# Mutating an antibody Fv against the Bacillota arginine repressor

Target, the arginine repressor from Bacillota: MKKEKRLDLILTAIQENNFNKKQQIVDYMMRHFGVYYSLTTISRDLQELDVYKIPVENNKYIYKKMNKNKQLDARKHLEAYRDEILKITIIKNYVLIKTSPGFAQSIGYYIDQLQIKEIIGTIGGNDALMVLTASSEMAQYVYYQLFHTAVETQN

Starting Fv, numbered sequentially along each chain: VH: QVQLQQSGPRLVRPSQTLSLTCAISGDSITTIGLPWSWIRQSPSRGLEWLGRTVYFGRFHNDYAVSVKSRITVNPDTSRNQFTLQLNSVTPEDTALYYCARDLRGNGIIPGGVFAYWGQGTLVTVSS VL: QSALTQPASVSGSPGQSITISCTGTSSDGGLIGYYNWYQQHPDKAPKVLLYEVSKRPSGVSSRFSGSKSGNTASLTISGLQAEDQADYHCSSLDLTGNSVFGGGTKLTVL

This is the structural model for those sequences.
Amino acid sequence: MKKEKRLDLILTAIQENNFNKKQQIVDYMMRHFGVYYSLTTISRDLQELDVYKIPVENNKYIYKKMNKNKQLDARKHLEAYRDEILKITIIKNYVLIKTSPGFAQSIGYYIDQLQIKEIIGTIGGNDALMVLTASSEMAQYVYYQLFHTAVETQN
Amino acid sequence: QVQLQQSGPRLVRPSQTLSLTCAISGDSITTIGLPWSWIRQSPSRGLEWLGRTVYFGRFHNDYAVSVKSRITVNPDTSRNQFTLQLNSVTPEDTALYYCARDLRGNGIIPGGVFAYWGQGTLVTVSS
Amino acid sequence: QSALTQPASVSGSPGQSITISCTGTSSDGGLIGYYNWYQQHPDKAPKVLLYEVSKRPSGVSSRFSGSKSGNTASLTISGLQAEDQADYHCSSLDLTGNSVFGGGTKLTVL
Repeated sequence: MKKEKRLDLILTAIQENNFNKKQQIVDYMMRHFGVYYSLTTISRDLQELDVYKIPVENNKYIYKKMNKNKQLDARKHLEAYRDEILKITIIKNYVLIKTSPGFAQSIGYYIDQLQIKEIIGTIGGNDALMVLTASSEMAQYVYYQLFHTAVETQN
Repeated sequence: QVQLQQSGPRLVRPSQTLSLTCAISGDSITTIGLPWSWIRQSPSRGLEWLGRTVYFGRFHNDYAVSVKSRITVNPDTSRNQFTLQLNSVTPEDTALYYCARDLRGNGIIPGGVFAYWGQGTLVTVSS
Repeated sequence: QSALTQPASVSGSPGQSITISCTGTSSDGGLIGYYNWYQQHPDKAPKVLLYEVSKRPSGVSSRFSGSKSGNTASLTISGLQAEDQADYHCSSLDLTGNSVFGGGTKLTVL
């Protein structure tokens, strides 16, 4: 199957259904189109389509294609993900953010939309997001800007 | 014990610069990640956050949109203090001015929880 | 106009419980969804009572409790005492991390 057709089928499935797990998308593609996808292939395709888990109502999350004019809402969406952030570790110039499965790329998208200049770059996986900064002080500052919280002294 | 001691003039003429100082004891202005704010209070607007400075290897400042074009908050590490400068004042800037420090505790504490306050300085702007 | 709305006044008798509300906008008005409460006696600076909706700093009586439903935070004072007569302020953060305050509520103990 050509990549373009695969992406169209995945996008159609996302638009017609409220999926909250990647396996549900895999199962749907098998059942309705007779096509098997690995979780790795689905993850790559969702990223290319700009499809992320986003909050809807009543603390529910679904896979949905991002809307370009949501930049003003980036902080609001990031706060809606607060319960999906499991652990934050600051090591030297890195901020490592551990998330519930499937949320790291969505959280990374909204962090990028804040356009914090001290962030050199971000790398997101399925359940972890690494935020690169220039120094330990900048990592603490980025943490403060993202979460509006003071970092405790480490004595 | 953290203490914030304010000083500065109580009468300022319109169009002049309001300047207030907050001296810190029991803590350091360079404690990493600990914000220091100016807040004012008036009968017509209640409590109003004006701005802050916070140290992360250098000082970072944020200001309320309502005063952003006129305000500067200046940290001074040698005297362990920070100043408010508000330019081009009008009678609408008449208020009780406070300096404040955020709450600091074990774990993660959201910003804007003002645990320590100066004694307050009533500044009147009139001819 | 403040992004946080409080009643101008509330009253209660000693021993009663009273609740003070603080309502943020639910639209694109842009508050980060946690709330703090301050008590202010005449001629004194505000004192933090609650932060993150319901957390009490050390030294604050358990008679003060907080809750939130939707965009409305509530401060409840149980076992009302004469010394509770004061002004009460709520606050939150806007989307850029800057503090906003409600207009304040004057509590009268009858």

All structures here are predicted, and the binding outcomes are computed from them, not measured.

## Mutant 1

Q: What do light-chain E52→Y and L95→E do to the starting design?

A: Predicted affinity falls, so neither is kept. Light-chain E52 has no consistent target partner, while L95 rests against target R75 and K76. Glutamate might seem suited to those positive residues, but the mutant cannot be placed reliably, leaving the cause open.

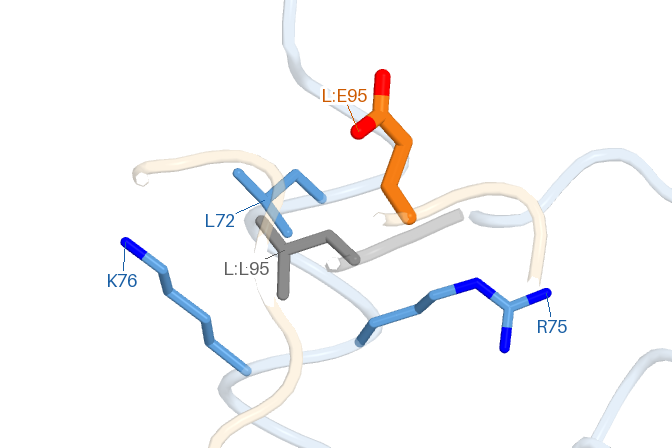
Light-chain L95→E beside target L72, R75 and K76, with the old side chain gray, the new orange and the target blue. Dashes in these pictures mark polar contacts in a single prediction; the text goes by what most predictions agree on, which may be fewer bonds.

## Mutant 2

Q: How do heavy-chain F56→Q and light-chain L93→Q fare?

A: They score far below the start. Heavy-chain F56 lies against target Q140, Y141 and Y144, and light-chain L93 against target H148. No dependable complex emerges, but polar glutamines plausibly replace this hydrophobic packing poorly.

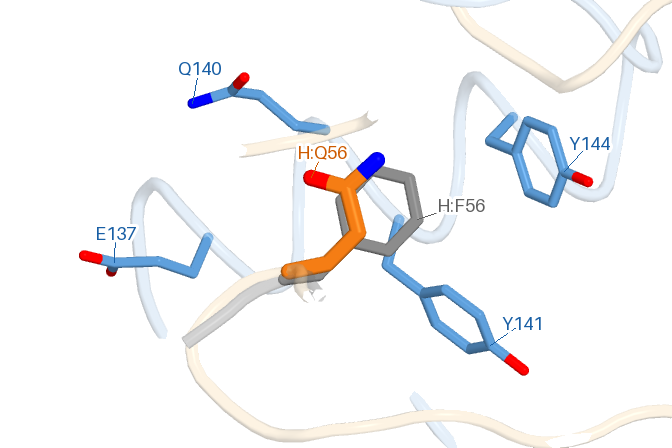
Heavy-chain F56→Q, overlaid on the earlier pose, near target Q140, Y141 and Y144.

## Mutant 3

Q: What about heavy-chain F56→L with G111→D?

A: The pair is expected to reduce affinity sharply. Leucine lacks the ring that meets the target tyrosines, and aspartate adds charge where glycine makes a backbone hydrogen bond with target H148. Either could matter, though the mutant's placement is uncertain.

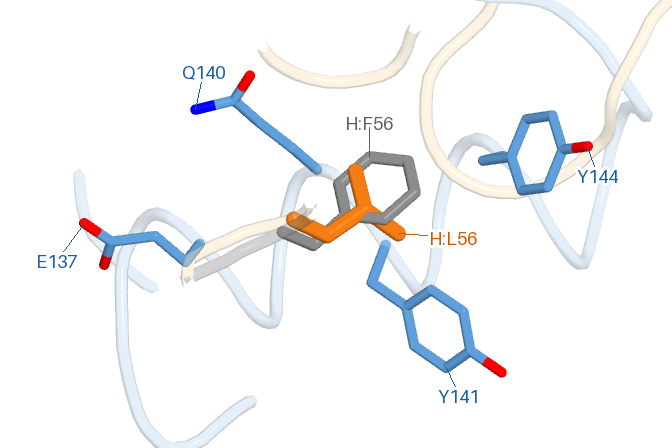
Heavy-chain F56→L, overlaid on the earlier pose, near target Q140, Y141 and Y144.

## Mutant 4

Q: What follows from heavy-chain H60→Y and G111→P?

A: Predicted affinity is about unchanged, and the start remains the running best. Tyrosine keeps histidine's packing against target Y141 and adds packing and a hydrogen bond with E118. Proline trades the backbone bond with target H148 for contact with Y144. The binder shifts, and gains may offset losses.

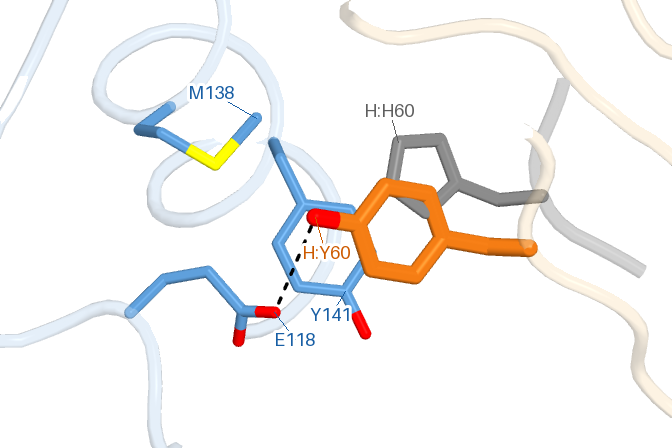
Heavy-chain H60→Y with target E118, M138 and Y141.

## Mutant 5

Q: How do heavy-chain F56→Y and G107→E do alongside light-chain L95→F?

A: This mutant is predicted to bind far worse. It adds a hydroxyl to the ring facing target Y141 and Y144, replaces a glycine whose backbone bonds to target E152, and puts more bulk beside R75 and K76. Crowding is possible, but no trustworthy structure confirms it.

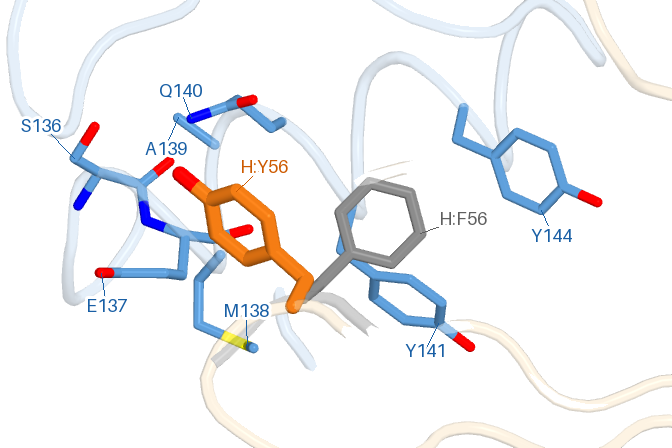
Heavy-chain F56→Y, overlaid on the earlier pose, near target E137, Q140, Y141 and Y144.

## Mutant 6

Q: What happens with heavy-chain P110→I and light-chain I32→S?

A: Predicted affinity rises, making this the running best. Serine gives up isoleucine's packing against target E79 and H148 for a backbone hydrogen bond with R82. Heavy-chain P110 only grazes the target, and I110 finds no lasting partner.

The binder also shifts: heavy-chain R104 gains a salt bridge with target E152, G107 pairs backbones with that residue, and I109 settles against target A150. Removing proline may let the loop fit better, although neither mutation is tested alone.

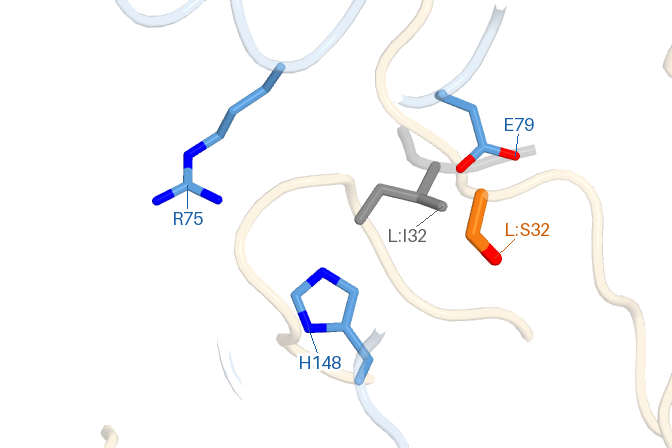
Light-chain I32→S with target R75, E79 and H148.

## Mutant 7

Q: On this new background, what do heavy-chain F56→I, H60→Y and R104→N do?

A: They bring a predicted loss. Isoleucine and tyrosine retain their predecessors' packing partners, but the hydrogen bond to target Y141 and the salt bridge to E152 disappear. As the binder moves, new contacts form, yet heavy-chain G107 and I109 lose their backbone pairing, which may contribute.

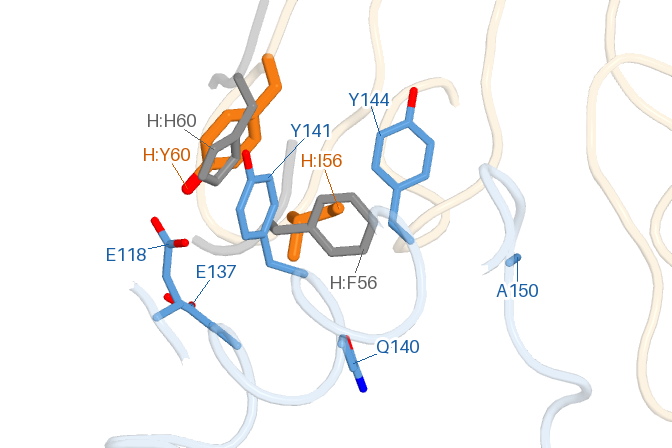
Heavy-chain F56→I and H60→Y with target E118, Q140, Y141 and Y144.

## Mutant 8

Q: How does the design respond to heavy-chain G57→P and R104→K plus light-chain D28→S?

A: It scores below the running best. Lysine preserves the salt bridge to target E152, and proline presses against E137. However, light-chain positions 28 and 95 lose backbone hydrogen bonds with target K76 and H148 respectively, a possible source of the drop.

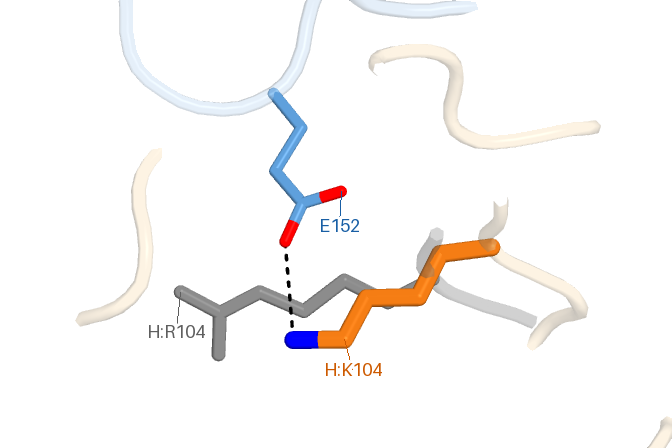
Heavy-chain R104→K with target E152.

## Mutant 9

Q: What comes of heavy-chain F56→V and I109→F?

A: Predicted affinity falls steeply. Valine offers the target tyrosines less surface, while phenylalanine may be too bulky where I109 pairs backbones with target A150 and touches E152. Both ideas are tentative, since the mutant has no convincing binding position.

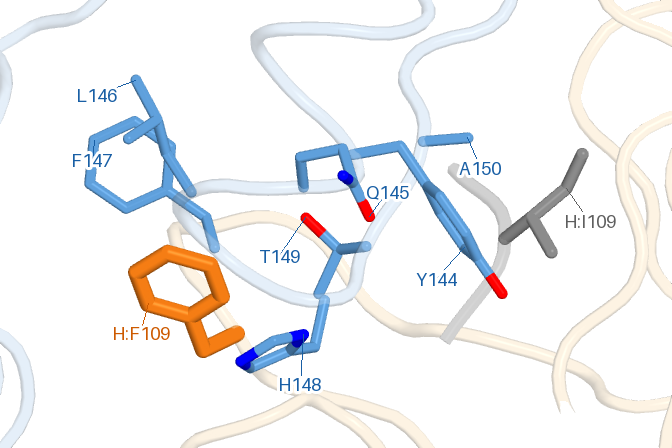
Heavy-chain I109→F, overlaid on the earlier pose, near target Y144 through A150.

## Mutant 10

Q: What if heavy-chain G111→D joins light-chain D28→N and G97→R?

A: The mutant is predicted to bind worse. Arginine hydrogen-bonds to target Y144 and lies against it and H148, and aspartate also meets Y144. These additions apparently fail to repay the backbone bonds lost from heavy-chain G111 and light-chain L95 to target H148, and from light-chain D28 to target K76.

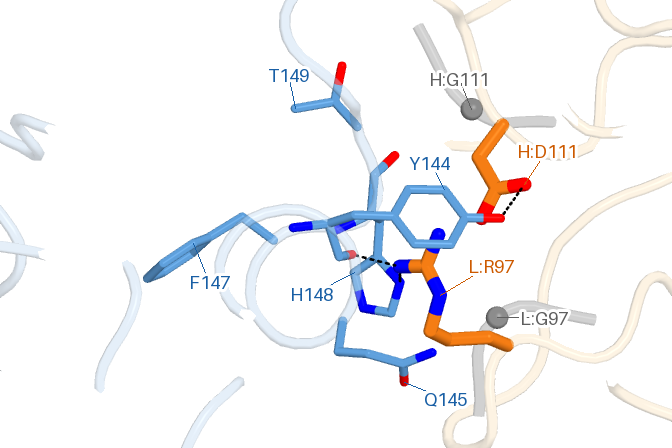
Light-chain G97→R and heavy-chain G111→D with target Y144 and H148.

## Mutant 11

Q: How do light-chain L93→N and D94→N compare with the running best?

A: They are expected to reduce affinity. Leucine's packing against target H148 dwindles to a glancing touch, and position 94 loses its faint contact there. Light-chain L95 also loses a backbone bond with target R75. The histidine ring may prefer a hydrophobic neighbour.

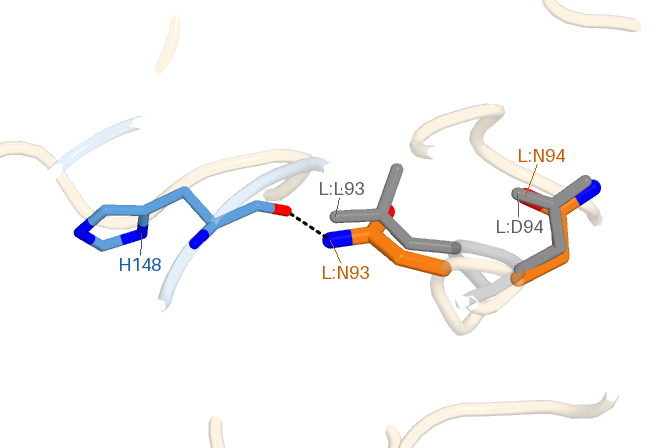
Light-chain L93→N and D94→N with target H148.

## Mutant 12

Q: What is the effect of heavy-chain F56→I with light-chain T96→E?

A: The result is a large predicted loss. Isoleucine removes the ring facing target Y141 and Y144, while glutamate adds charge where threonine only brushes R75 and H148. The modelled complex is too uncertain to separate their effects.

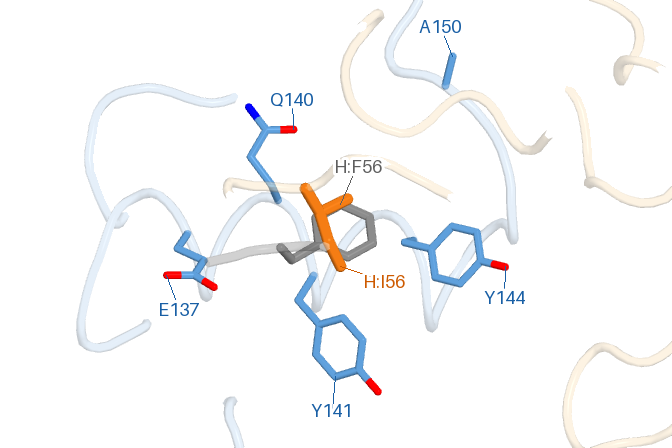
Heavy-chain F56→I with target Q140, Y141 and Y144.

## Mutant 13

Q: Where do heavy-chain H60→I and light-chain Y34→W lead?

A: Predicted affinity falls. Isoleucine still touches target Y141 but cannot supply histidine's hydrogen bond, while tryptophan retains contact with target R82. Heavy-chain V54 also parts from target Y144, and light-chain L95 from target E79 and H148, so the cost may be spread out.

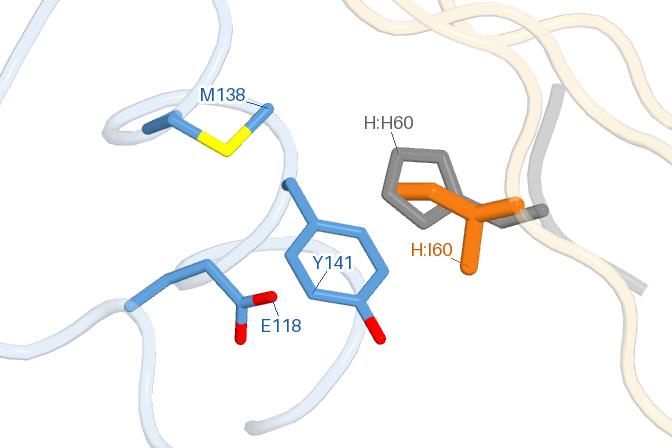
Heavy-chain H60→I with target E118, M138 and Y141.

## Mutant 14

Q: What about heavy-chain R104→E and G111→S with light-chain L93→Y?

A: Together they score far below the running best. Reversing the charge removes the salt bridge to target E152 and may repel it. Serine and tyrosine both lie against target H148, but glycine's backbone bond to it is gone.

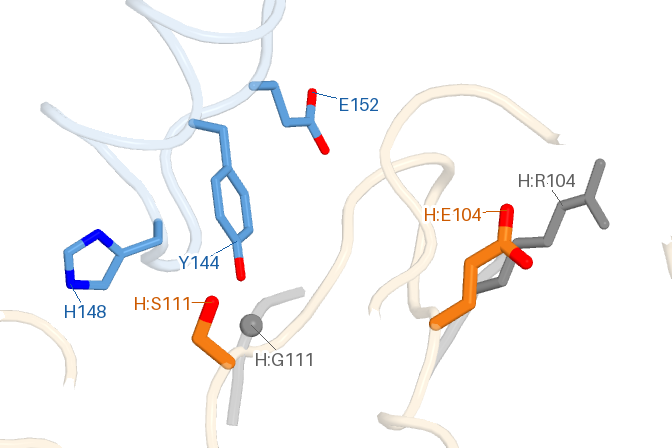
Heavy-chain G111→S and R104→E with target Y144, H148 and E152.

## Mutant 15

Q: How does heavy-chain H60→Y fare with light-chain S32→L and Y34→K?

A: The combination is expected to enhance affinity and becomes the running best. Heavy-chain Y60 packs against target E118 and Y141, moving its position's hydrogen bond from Y141 to E118. Leucine restores the packing against target E79 and H148 that isoleucine makes in the starting design.

These gains appear to outweigh several lost contacts, including those of both light-chain positions with target R82. Lysine has no stable partner, and no single mutation can take the credit.

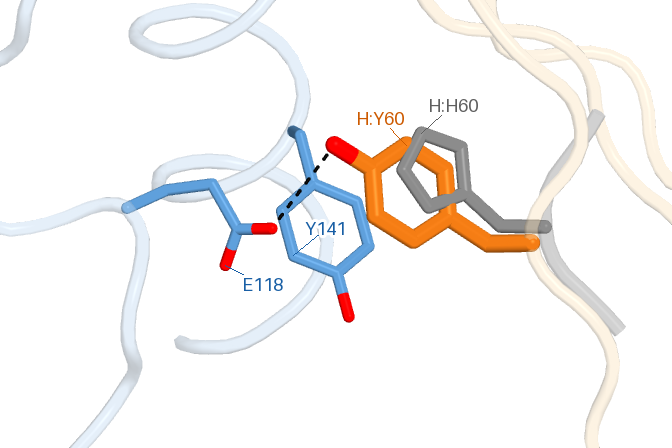
Heavy-chain H60→Y with target E118 and Y141.

## Mutant 16

Q: What do heavy-chain I108→R and I109→V change?

A: The mutant scores about level with the running best and is not kept. Arginine adds a hydrogen bond to target T149. Valine keeps its hold on target A150 and gains a backbone bond with T149, but no longer reaches E152. The exchanges may simply balance.

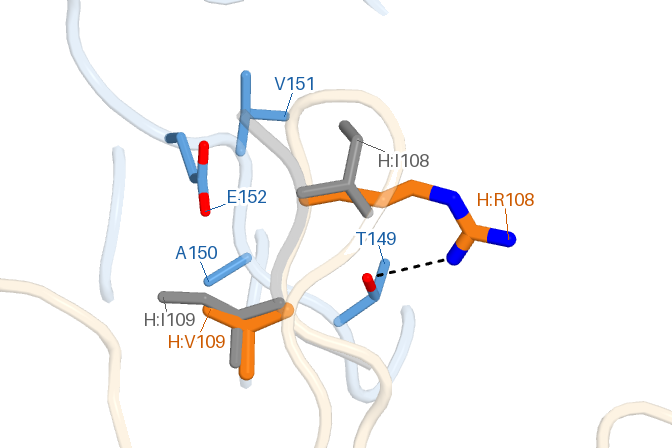
Heavy-chain I108→R and I109→V near target T149 through E152, with the old binder overlaid on the new pose.

## The final design and what the target wants

The best design overall is mutant 15: VH: QVQLQQSGPRLVRPSQTLSLTCAISGDSITTIGLPWSWIRQSPSRGLEWLGRTVYFGRFYNDYAVSVKSRITVNPDTSRNQFTLQLNSVTPEDTALYYCARDLRGNGIIIGGVFAYWGQGTLVTVSS VL: QSALTQPASVSGSPGQSITISCTGTSSDGGLLGKYNWYQQHPDKAPKVLLYEVSKRPSGVSSRFSGSKSGNTASLTISGLQAEDQADYHCSSLDLTGNSVFGGGTKLTVL

It carries heavy-chain H60→Y and P110→I with light-chain I32→L and Y34→K. It is predicted to bind far better than the start, with moderate confidence in the modelled interface.

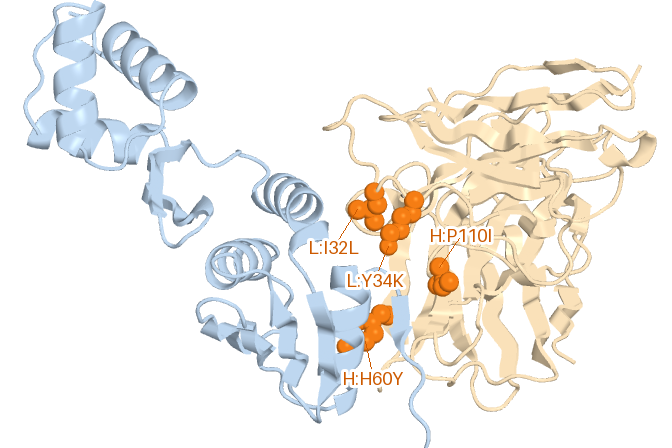
The final complex, with the target pale blue, the binder pale orange and side chains that differ from the start as orange spheres.

Because mutations always come in groups, preferences at single positions are inferences. On the heavy chain, the predictions favor phenylalanine at 56 against target Q140, Y141 and Y144, tyrosine at 60 when it can reach target E118, and a positive side chain at 104 facing target E152. They also favor keeping the backbone pairing of heavy-chain G107, I109 and G111 with target E152, A150 and H148.

On the light chain, they favor hydrophobic packing: L93 against target H148, and L95 against target L72, R75 and K76. Light-chain position 32 seems more tolerant, since serine and leucine each appear in a predicted gain.

The predictions argue against replacing heavy-chain F56, as every mutant that does so scores lower. They also discourage acidic residues at heavy-chain 104, 107 or 111, and polar amides at light-chain 93.